The target is an insulinase family protein from Pseudomonas viridiflava, possibly a single domain of it.

Target sequence: GKRWQTQASPSSESAVVLFCPAPSASAEDEAARRMLAHLLQARFYQRLRVELQLGYAVFSGIRQIDGTTGLLFGVQSPVCDVDQLVAHIEDFLSALPELITNA

Starting antibody Fv, with VH and VL each numbered sequentially: VH: QVQLQESGPGLVKPSETLSLTCTVSGYSISRGGSWGWIRQPPGKGLEWIGSILANRRAYYNPSLKTRVTISVDTSKNQFSLKLSSVTAADTAVYYCARRALVEGADGSPSYYGLDIWGQGTMVTVSS VL: QSALTQPPSASGSPGQSVTISCTGTSSDVRDMNLVSWYQQHPGKAPKLMIYEATKRPSGVPDRFSGSKSGNTASLTVSGLQAEDEADYYCSSLIRGLKYVFGGGTKLTVL

Structure prediction before any mutation:
């Protein structure tokens, strides 16, 4: 399941990180996961940073956390609060099948 | 060049709903930006009403939030304002406007102001 | 909603410099980094003159400059010309993806 980490600075900015654990891994699936991660990195950045203009530290990629491999998504924003960032990331994830098919 | 134009009735009766549409040409709303409504009562200052993003999420001035709805129709490249239960205090010039993202020379993001505005349309609330 | 406070009027003679202040008075205005300035002539839509407190859009003369210090942003118009007579508004994009506008300053060229 999804794992969220959120942070708000009293001075200026909010940040959200989402970790999506991968299912079990095989060597063959690793290459497919790397390709998917690169496509998602570009799409995530394009959607949240460029199209929606939500923040300037917008990143994603494959990470290993506590021995578990998965996809990480992160956003830092001077203008959104945490609830807004969570909602926008969830919107992005809900559109993934369509984004991947059209890519 | 990007242009914004407001359209809608100039006269609205008290207690009814004010409804305006902003037509965007030269730029697709789905490509990004923040699309806003601002009003200015005669002889007074500017008041932000609300804004909408391409993913249809809208953000509103808290003083108007219970009465305002902003929507976007990407197929028509338009965004719209509905303000319910109007009174004489809602008489104003209504503007639509865009905020765009501007990349700095070093690639850093810039939160641009409202760079493109419509001409404005006067809406009078009168019985 | 939180206000940005501007003086209601300012004036100067041609060729002089005039500075208009914009002060944040509420916790909703987190800092002055996201302040914009707009010029509005009578009967016209506002025009963006300054964004992010100090940056000038393409096509705005460099005699318009912005600055900030603490919770105050300022617009300076140097080499004042007759066409600079207009209303000037500051605004800020604030937490929650909301905007706030100041009350406006009427600039008179004497």
């Amino acid at each position: 399941g999804k794992r969220w980490q959120t942070q708000a600075s009293p001075s200026s900015e909010s940040a959200v990180v989402l970790f999506c654990p991968a299912p079990s891994a095989s060597a063959e699936d690793e290459a497919a996961r790397r390709m998917l991660a690169h496509l998602l990195q570009a799409r995530f950045y394009q959607r949240l940073r460029v199209e929606l203009q939500l923040g300037y530290a917008v990143f994603s990629g494959i990470r290993q956390i506590d021995g578990t491999t998965g996809l990480l998504f992160g956003v830092q924003s001077p203008v959104c609060d945490v609830d807004q960032l969570v909602a926008h990331i969830e919107d992005f994830l809900s559109a993934l099948p369509e984004l991947i098919t059209n890519a | 060049q990007v242009q914004l134009q407001e359209s809608g009735p100039g006269l609205v009766k008290p207690s009814e709903t004010l409804s305006l549409t902003c037509t965007v040409s030269g730029y697709s709303i789905s490509r990004g930006g923040s699309w806003g409504w601002i009003r200015q009562p005669p002889g007074k200052g500017l008041e932000w009403i609300g804004s909408i993003l391409a993913n249809r999420r809208a953000y509103y001035n808290p003083s108007l939030k219970t009465r305002v709805t902003i929507s976007v129709d990407t197929s028509k490249n338009q965004f719209s304002l509905k303000l319910s239960s109007v009174t004489a205090a809602d008489t104003a010039v209504y503007y639509c406007a865009r905020r765009a993202l501007v990349e700095g020379a070093d690639g850093s993001p810039s939160y641009y102001g409202l760079d493109i505005w419509g001409q404005g349309t006067m809406v009078t609330v009168s019985s | 909603q939180s206000a940005l406070t501007q003086p209601p009027s300012a004036s100067g003679s041609p060729g002089q410099s005039v500075t208009i202040s914009c002060t944040g008075t509420s916790s909703d205005v987190r800092d002055m980094n996201l302040v914009s300035w707009y010029q509005q002539h009578p009967g016209k839509a506002p025009k963006l003159m300054i964004y992010e407190a100090t940056k000038r859009p393409s096509g705005v003369p460099d005699r318009f400059s912005g600055s900030k210090s603490g919770n105050t942003a300022s617009l300076t118009v140097s080499g004042l010309q007759a066409e600079d007579e207009a209303d000037y508004y500051c605004s800020s994009l604030i937490r929650g993806l909301k905007y706030v506008f100041g009350g406006g300053t009427k600039l008179t060229v004497l």

All structures and binding effects described here come from computation rather than experiment.

Design 1 makes VL Arg30Ser/Ile94Phe in the starting antibody, the first parent. Arg30 (CDR-L1) grazes target Ser11, and Ile94 (CDR-L3) grazes target Val79. Binding-wise, the variant is predicted to be severely impaired. It has no reliable pose, and such faint original contacts do not explain the loss.

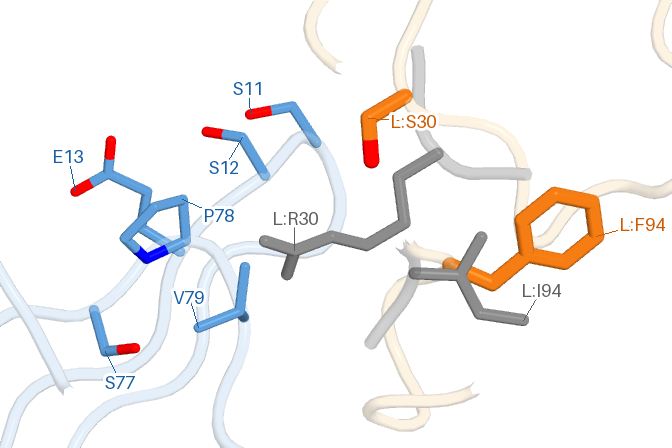
VL Arg30Ser/Ile94Phe overlaid on the parent's pose near target Ser11 and Val79, with old side chains gray, new ones orange and target residues blue. Only one of the repeated predictions is pictured each time, with dashes for its possible hydrogen bonds; the discussion ignores those that don't recur across predictions.

Design 2 carries VH Arg31Ile/Gly32Ile, at two CDR-H1 positions that only brush target Glu51. The variant's engagement with the target likely fades. Ile31 remains marginal, while Ile32 packs against target Val50 and VL Leu34 gains target Pro78. The added packing may not repay the loss of a charge or of glycine's backbone freedom.

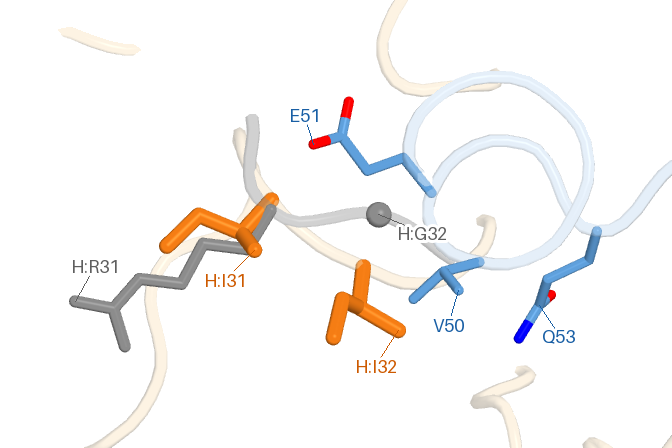
VH Arg31Ile/Gly32Ile beside target Val50, Glu51 and Gln53.

Design 3 introduces VH Ala100Val/Glu103Met in CDR-H3, where Ala100 lightly touches target Gln53 and Glu103 skims target Tyr45 and Arg49. Predicted affinity after these changes is reduced. No dependable pose emerges. Branched valine may crowd the loop, or the acid near target Arg49 may be missed.

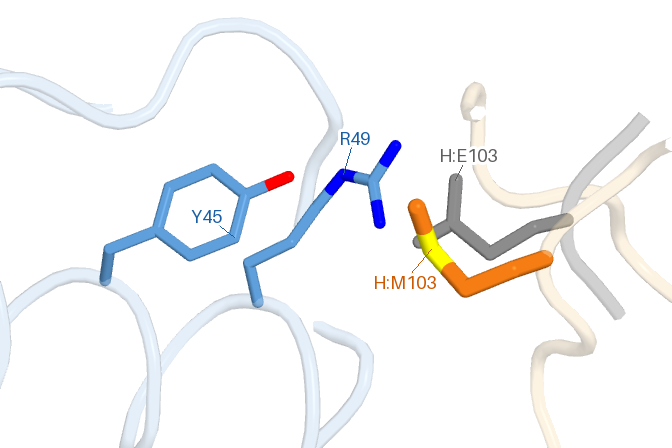
VH Glu103Met overlaid on the parent's pose, with target Tyr45 and Arg49.

Design 4 combines VH Asp115Ala with VL Ile94Gly. Asp115 (CDR-H3) has no persistent target contact, and Ile94 grazes target Val79. In binding terms, the variant is predicted to be essentially unchanged, and the parent is kept. The pose differs, with Gly94 brushing target His88 and Ala115 still uninvolved. Neither original side chain appears essential.

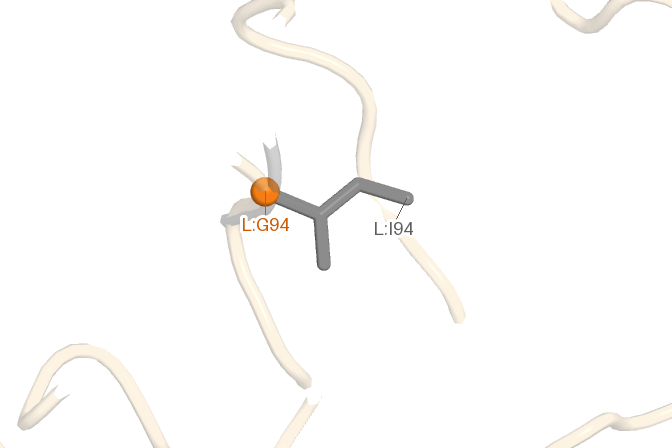
VL Ile94Gly, with the parent overlaid on the new pose.

Design 5 is VH Arg57Met/Tyr112Phe. Arg57 (CDR-H2) rests on target Ala87 and His88 and forms a salt bridge with target Asp91, while Tyr112 (CDR-H3) makes no lasting contact. Engagement with the target likely intensifies, and this design becomes the parent. Met57 lies against all three of those helix residues, and Phe112 just reaches target Gln53. The salt bridge thus seems dispensable, perhaps because methionine covers the same surface without the cost of desolvating a charge, although either change could supply the gain.

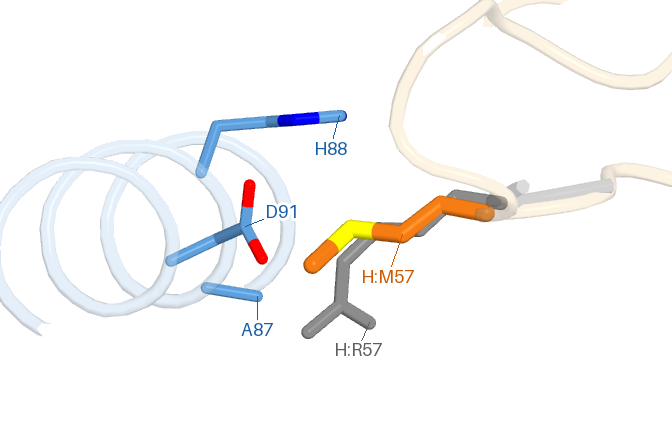
VH Arg57Met with target Ala87, His88 and Asp91.

Design 6 pairs VH Gly32Ala with VL Gly96Asn. Gly32 is at the fringe of target Glu51, whereas the backbone of Gly96 (CDR-L3) hydrogen-bonds to the backbone of target Val79 and to target Gln84. Computed affinity falls sharply. The complex cannot be placed with confidence. So close a backbone approach may leave no room for a side chain at VL 96, but Ala32 could also contribute.

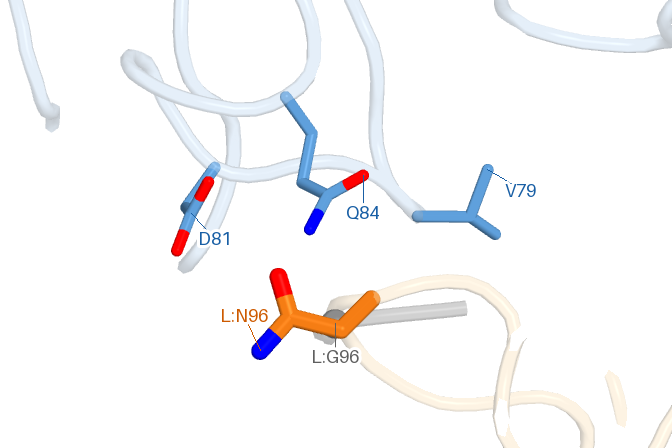
VL Gly96Asn with target Val79, Asp81 and Gln84.

Design 7 makes the single change VH Asn55Arg. Asn55 (CDR-H2) sits against target Leu52 and hydrogen-bonds to target His88. Binding is predicted to be badly impaired. No convincing pose remains. A short amide probably fits between these two helical residues in a way that long, charged arginine cannot.

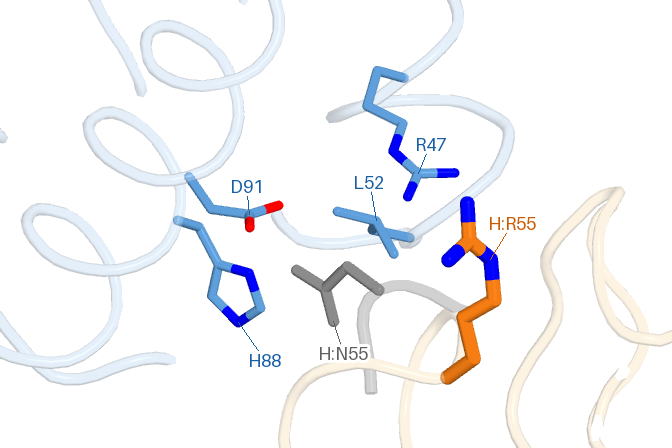
VH Asn55Arg overlaid on the parent's pose, with target Arg47, Leu52, His88 and Asp91.

Design 8 carries VH Tyr59Arg/Leu101Ile. Tyr59 (CDR-H2) lies on target Gln84 and hydrogen-bonds to target His88, and Leu101 (CDR-H3) packs against target Val50 and Gln53. Target engagement likely fades drastically. The pose is uncertain. Removing the phenol ring plausibly costs both packing and a hydrogen bond, though isoleucine's branching could also disturb CDR-H3.

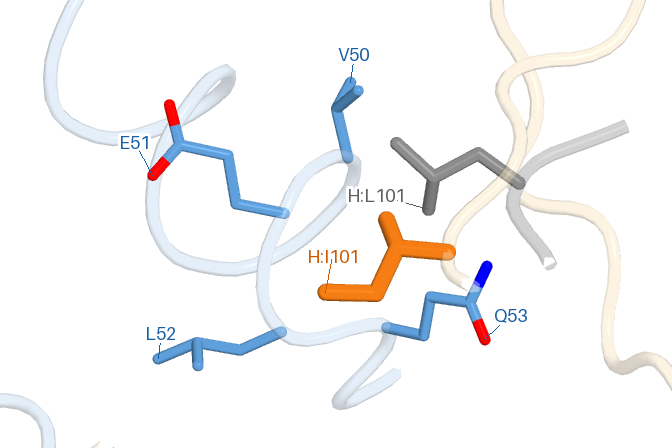
VH Leu101Ile with target Val50, Glu51, Leu52 and Gln53.

Design 9 introduces VH Ala100Gly alone, removing a methyl group from a residue in slight contact with target Gln53. Predicted affinity is improved, and the design becomes the parent. Gly100 still only grazes Gln53, but its neighbors rearrange. VH Phe112 now packs on target Pro78 and Val79, the hydrogen bond from VH Arg99 moves from the side chain of Gln53 to its backbone, and VH Leu101 stops packing on Gln53. Glycine probably lets CDR-H3 settle with its phenyl ring on a nonpolar patch, a reading consistent with the poorer Val100 design.

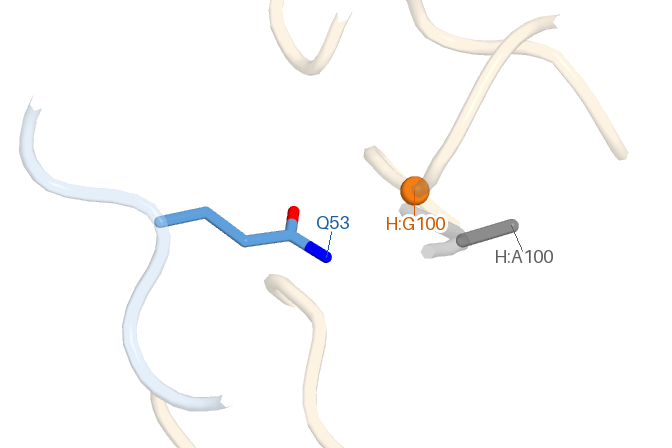
VH Ala100Gly beside target Gln53.

Design 10 is VH Ala54Gly/Arg99Leu. Ala54 (CDR-H2) skims target Arg47, Glu51 and Leu52, and Arg99 bonds to the backbone of target Gln53. For binding, the variant is predicted to be greatly impaired. It yields no trustworthy pose. Leucine cannot donate the side-chain hydrogen bond, and glycine may additionally loosen CDR-H2.

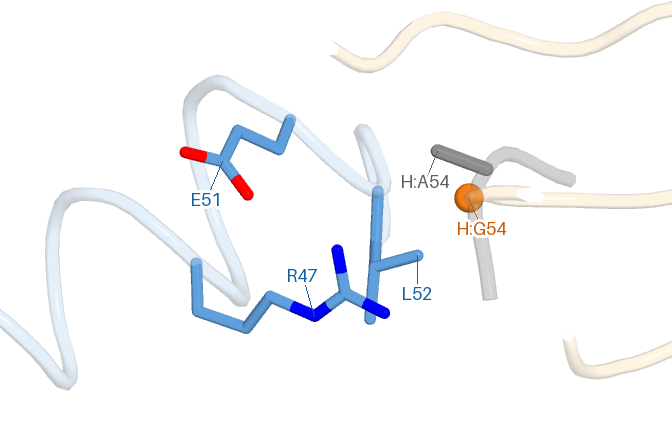
VH Ala54Gly with target Arg47, Glu51 and Leu52.

Design 11 makes VH Arg99Glu, reversing the charge of the residue that bonds to the backbone of target Gln53. Engagement likely weakens dramatically. No pose is well supported. Glutamate, like leucine, offers no donor to a backbone carbonyl, which suggests that this site needs arginine's reach and hydrogen bonding.

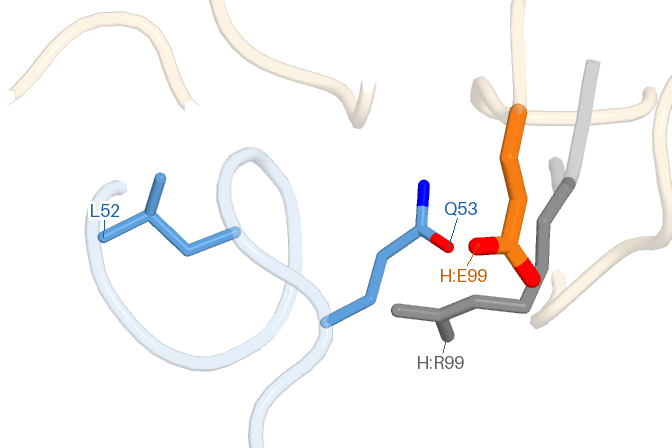
VH Arg99Glu with target Leu52 and Gln53.

Design 12 joins VH Asn55Gln to VL Leu93Tyr. Asn55 bridges target Leu52 and His88, and Leu93 (CDR-L3) rests on target Val79. Expected affinity is much reduced. The binding geometry is unresolved. Glutamine keeps the amide but, like arginine, may be too long for VH 55; the bulkier tyrosine could also crowd Val79.

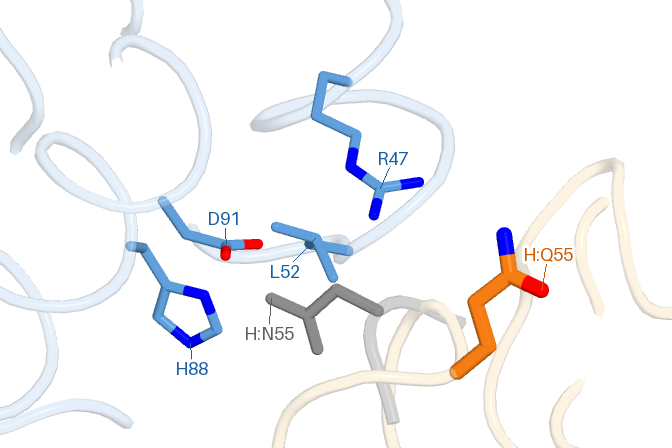
VH Asn55Gln with target Arg47, Leu52, His88 and Asp91.

Design 13 carries VH Leu53Val/Ser110Arg. In this parent, Leu53 (CDR-H2) lightly contacts target Leu52, Leu54 and His88, and Ser110 (CDR-H3) hydrogen-bonds to target Tyr56. Modelled binding is heavily impaired. No credible pose is found. Valine may fall short of the target leucines, or arginine may be too large to stand in for the serine hydroxyl.

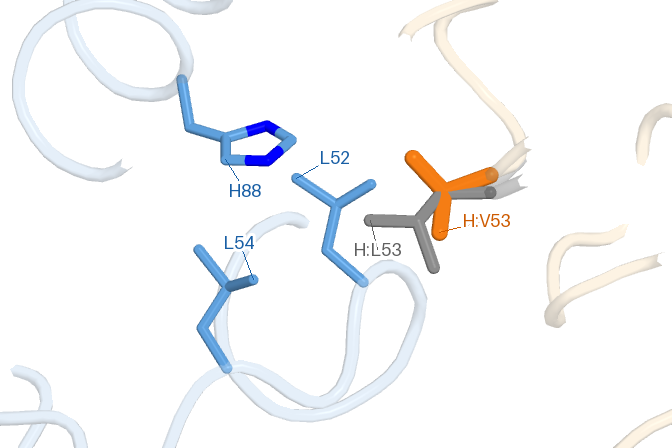
VH Leu53Val with target Leu52, Leu54 and His88.

Design 14 combines VH Arg31Ser with VL Leu97Met. Arg31 brushes target Val50 and Glu51. Leu97 (CDR-L3) forms a backbone-to-backbone hydrogen bond with target Val79 and packs on Val79 and Cys80. The variant's engagement likely strengthens, and it becomes the parent. Both new residues keep the same contacts, so these do not explain the gain. Flexible methionine might fit more closely, or small, polar serine might suit the edge of the interface.

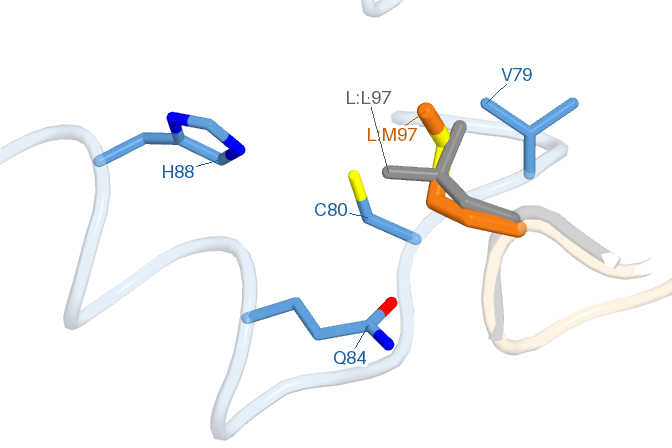
VL Leu97Met with target Val79, Cys80, Gln84 and His88.

Design 15 pairs VH Phe112Ile with VL Met97Leu. Phe112 now covers target Tyr56, Pro78 and Val79, and Met97 holds target Val79 and Cys80. Predicted affinity drops steeply. Leu97 preserves the contacts of methionine, but Ile112 only grazes Tyr56 and Val79 and loses Pro78. Since earlier parents tolerated Leu97, the missing aromatic ring is the likelier cause, although it is not tested alone.

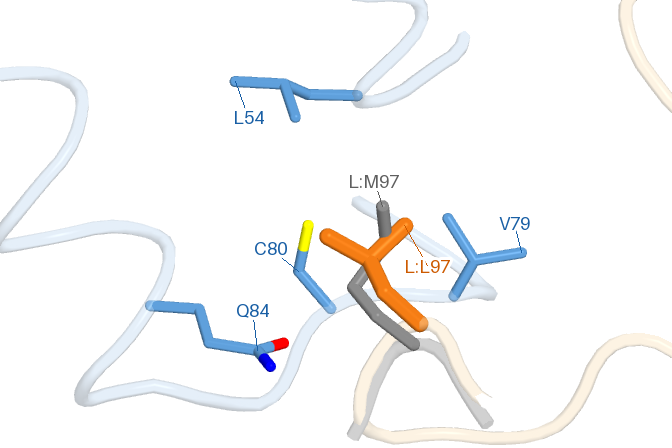
VL Met97Leu with target Leu54, Val79, Cys80 and Gln84.

Design 16 introduces VH Tyr59Leu and VL Arg95His. Tyr59 engages target Gln84 and His88. Arg95 (CDR-L3) hydrogen-bonds to the backbone of target Ser9 and Ser11 and lies along target Ser12 and Asp81. Binding-wise, the variant is predicted to be far poorer. Its placement is unreliable. Histidine probably cannot reach the serine-rich loop, and leucine, like arginine before it, lacks the ring and hydroxyl of Tyr59.

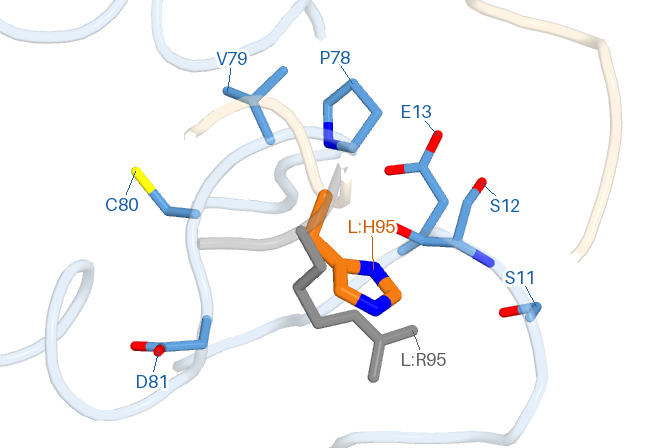
VL Arg95His overlaid on the parent's pose, with target Ser11, Ser12 and Asp81.

Design 17 is VH Gly32Arg/Met57Trp. Gly32 skirts target Val50, Glu51 and Gln53, and Met57 packs on target Ala87, His88 and Asp91. Engagement with the target likely fades substantially. Arg32 packs on Val50, Trp57 keeps His88 and Asp91 but loses Ala87, and VH Arg56 gains a salt bridge to Asp91. Meanwhile, VH Asn55 loses both target Leu52 and its bond to His88, and VH Tyr59 leaves target Gln84. The added bulk seems to displace CDR-H2, at a cost that the new salt bridge does not offset.

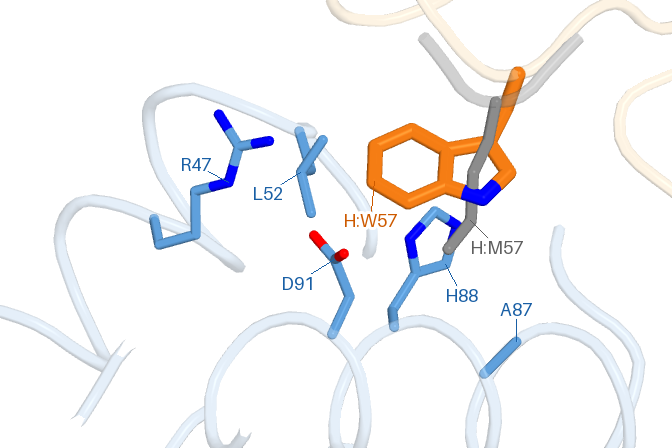
VH Met57Trp with target Arg47, Leu52, Ala87, His88 and Asp91.

The best overall is design 14, which carries VH Arg31Ser/Arg57Met/Ala100Gly/Tyr112Phe and VL Leu97Met. Its interface is modelled with confidence, and it is predicted to bind far better than the starting antibody.

Final sequence: VH: QVQLQESGPGLVKPSETLSLTCTVSGYSISSGGSWGWIRQPPGKGLEWIGSILANRMAYYNPSLKTRVTISVDTSKNQFSLKLSSVTAADTAVYYCARRGLVEGADGSPSYFGLDIWGQGTMVTVSS VL: QSALTQPPSASGSPGQSVTISCTGTSSDVRDMNLVSWYQQHPGKAPKLMIYEATKRPSGVPDRFSGSKSGNTASLTVSGLQAEDEADYYCSSLIRGMKYVFGGGTKLTVL

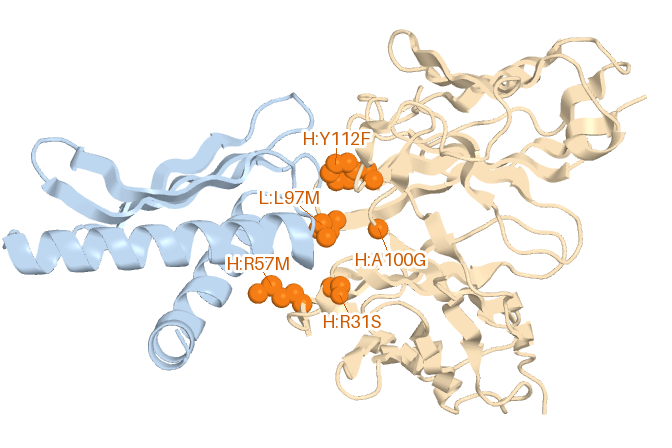
The final complex, with the target pale blue, the antibody pale orange and side chains that differ from the start as orange spheres.

The predictions favor nonpolar cover for the target loop from Pro78 to Cys80, provided by an aromatic ring at VH 112, leucines at VL 34 and 93, and methionine or leucine at VL 97. Backbone hydrogen bonds from VL Gly96 and Met97 anchor target Val79, and the long donor VL Arg95 reaches target Ser9 and Ser11. Target Tyr56 takes packing from VH Tyr111 and Phe112 and a hydrogen bond from VL Glu52.

On the target helices, the favored arrangement has the VH Gly33 backbone bonded to Glu51, VH Leu53 and Asn55 against Leu52, and both Asn55 and VH Tyr59 bonded to His88. A slender, neutral methionine suits VH 57. Glycine is preferred at VH 100, and arginine at VH 99, even though its bond to target Gln53 is not among the final model's firm contacts.

The predictions argue against lengthening VH Asn55 or replacing VH Arg99. Less firmly, because the changes come in pairs, they disfavor side chains at VH 32 or VL 96, tryptophan at VH 57, and loss of the rings at VH 59 and 112. Extra packing or a new salt bridge does not by itself raise predicted affinity, and preserving the existing close fit appears to matter more.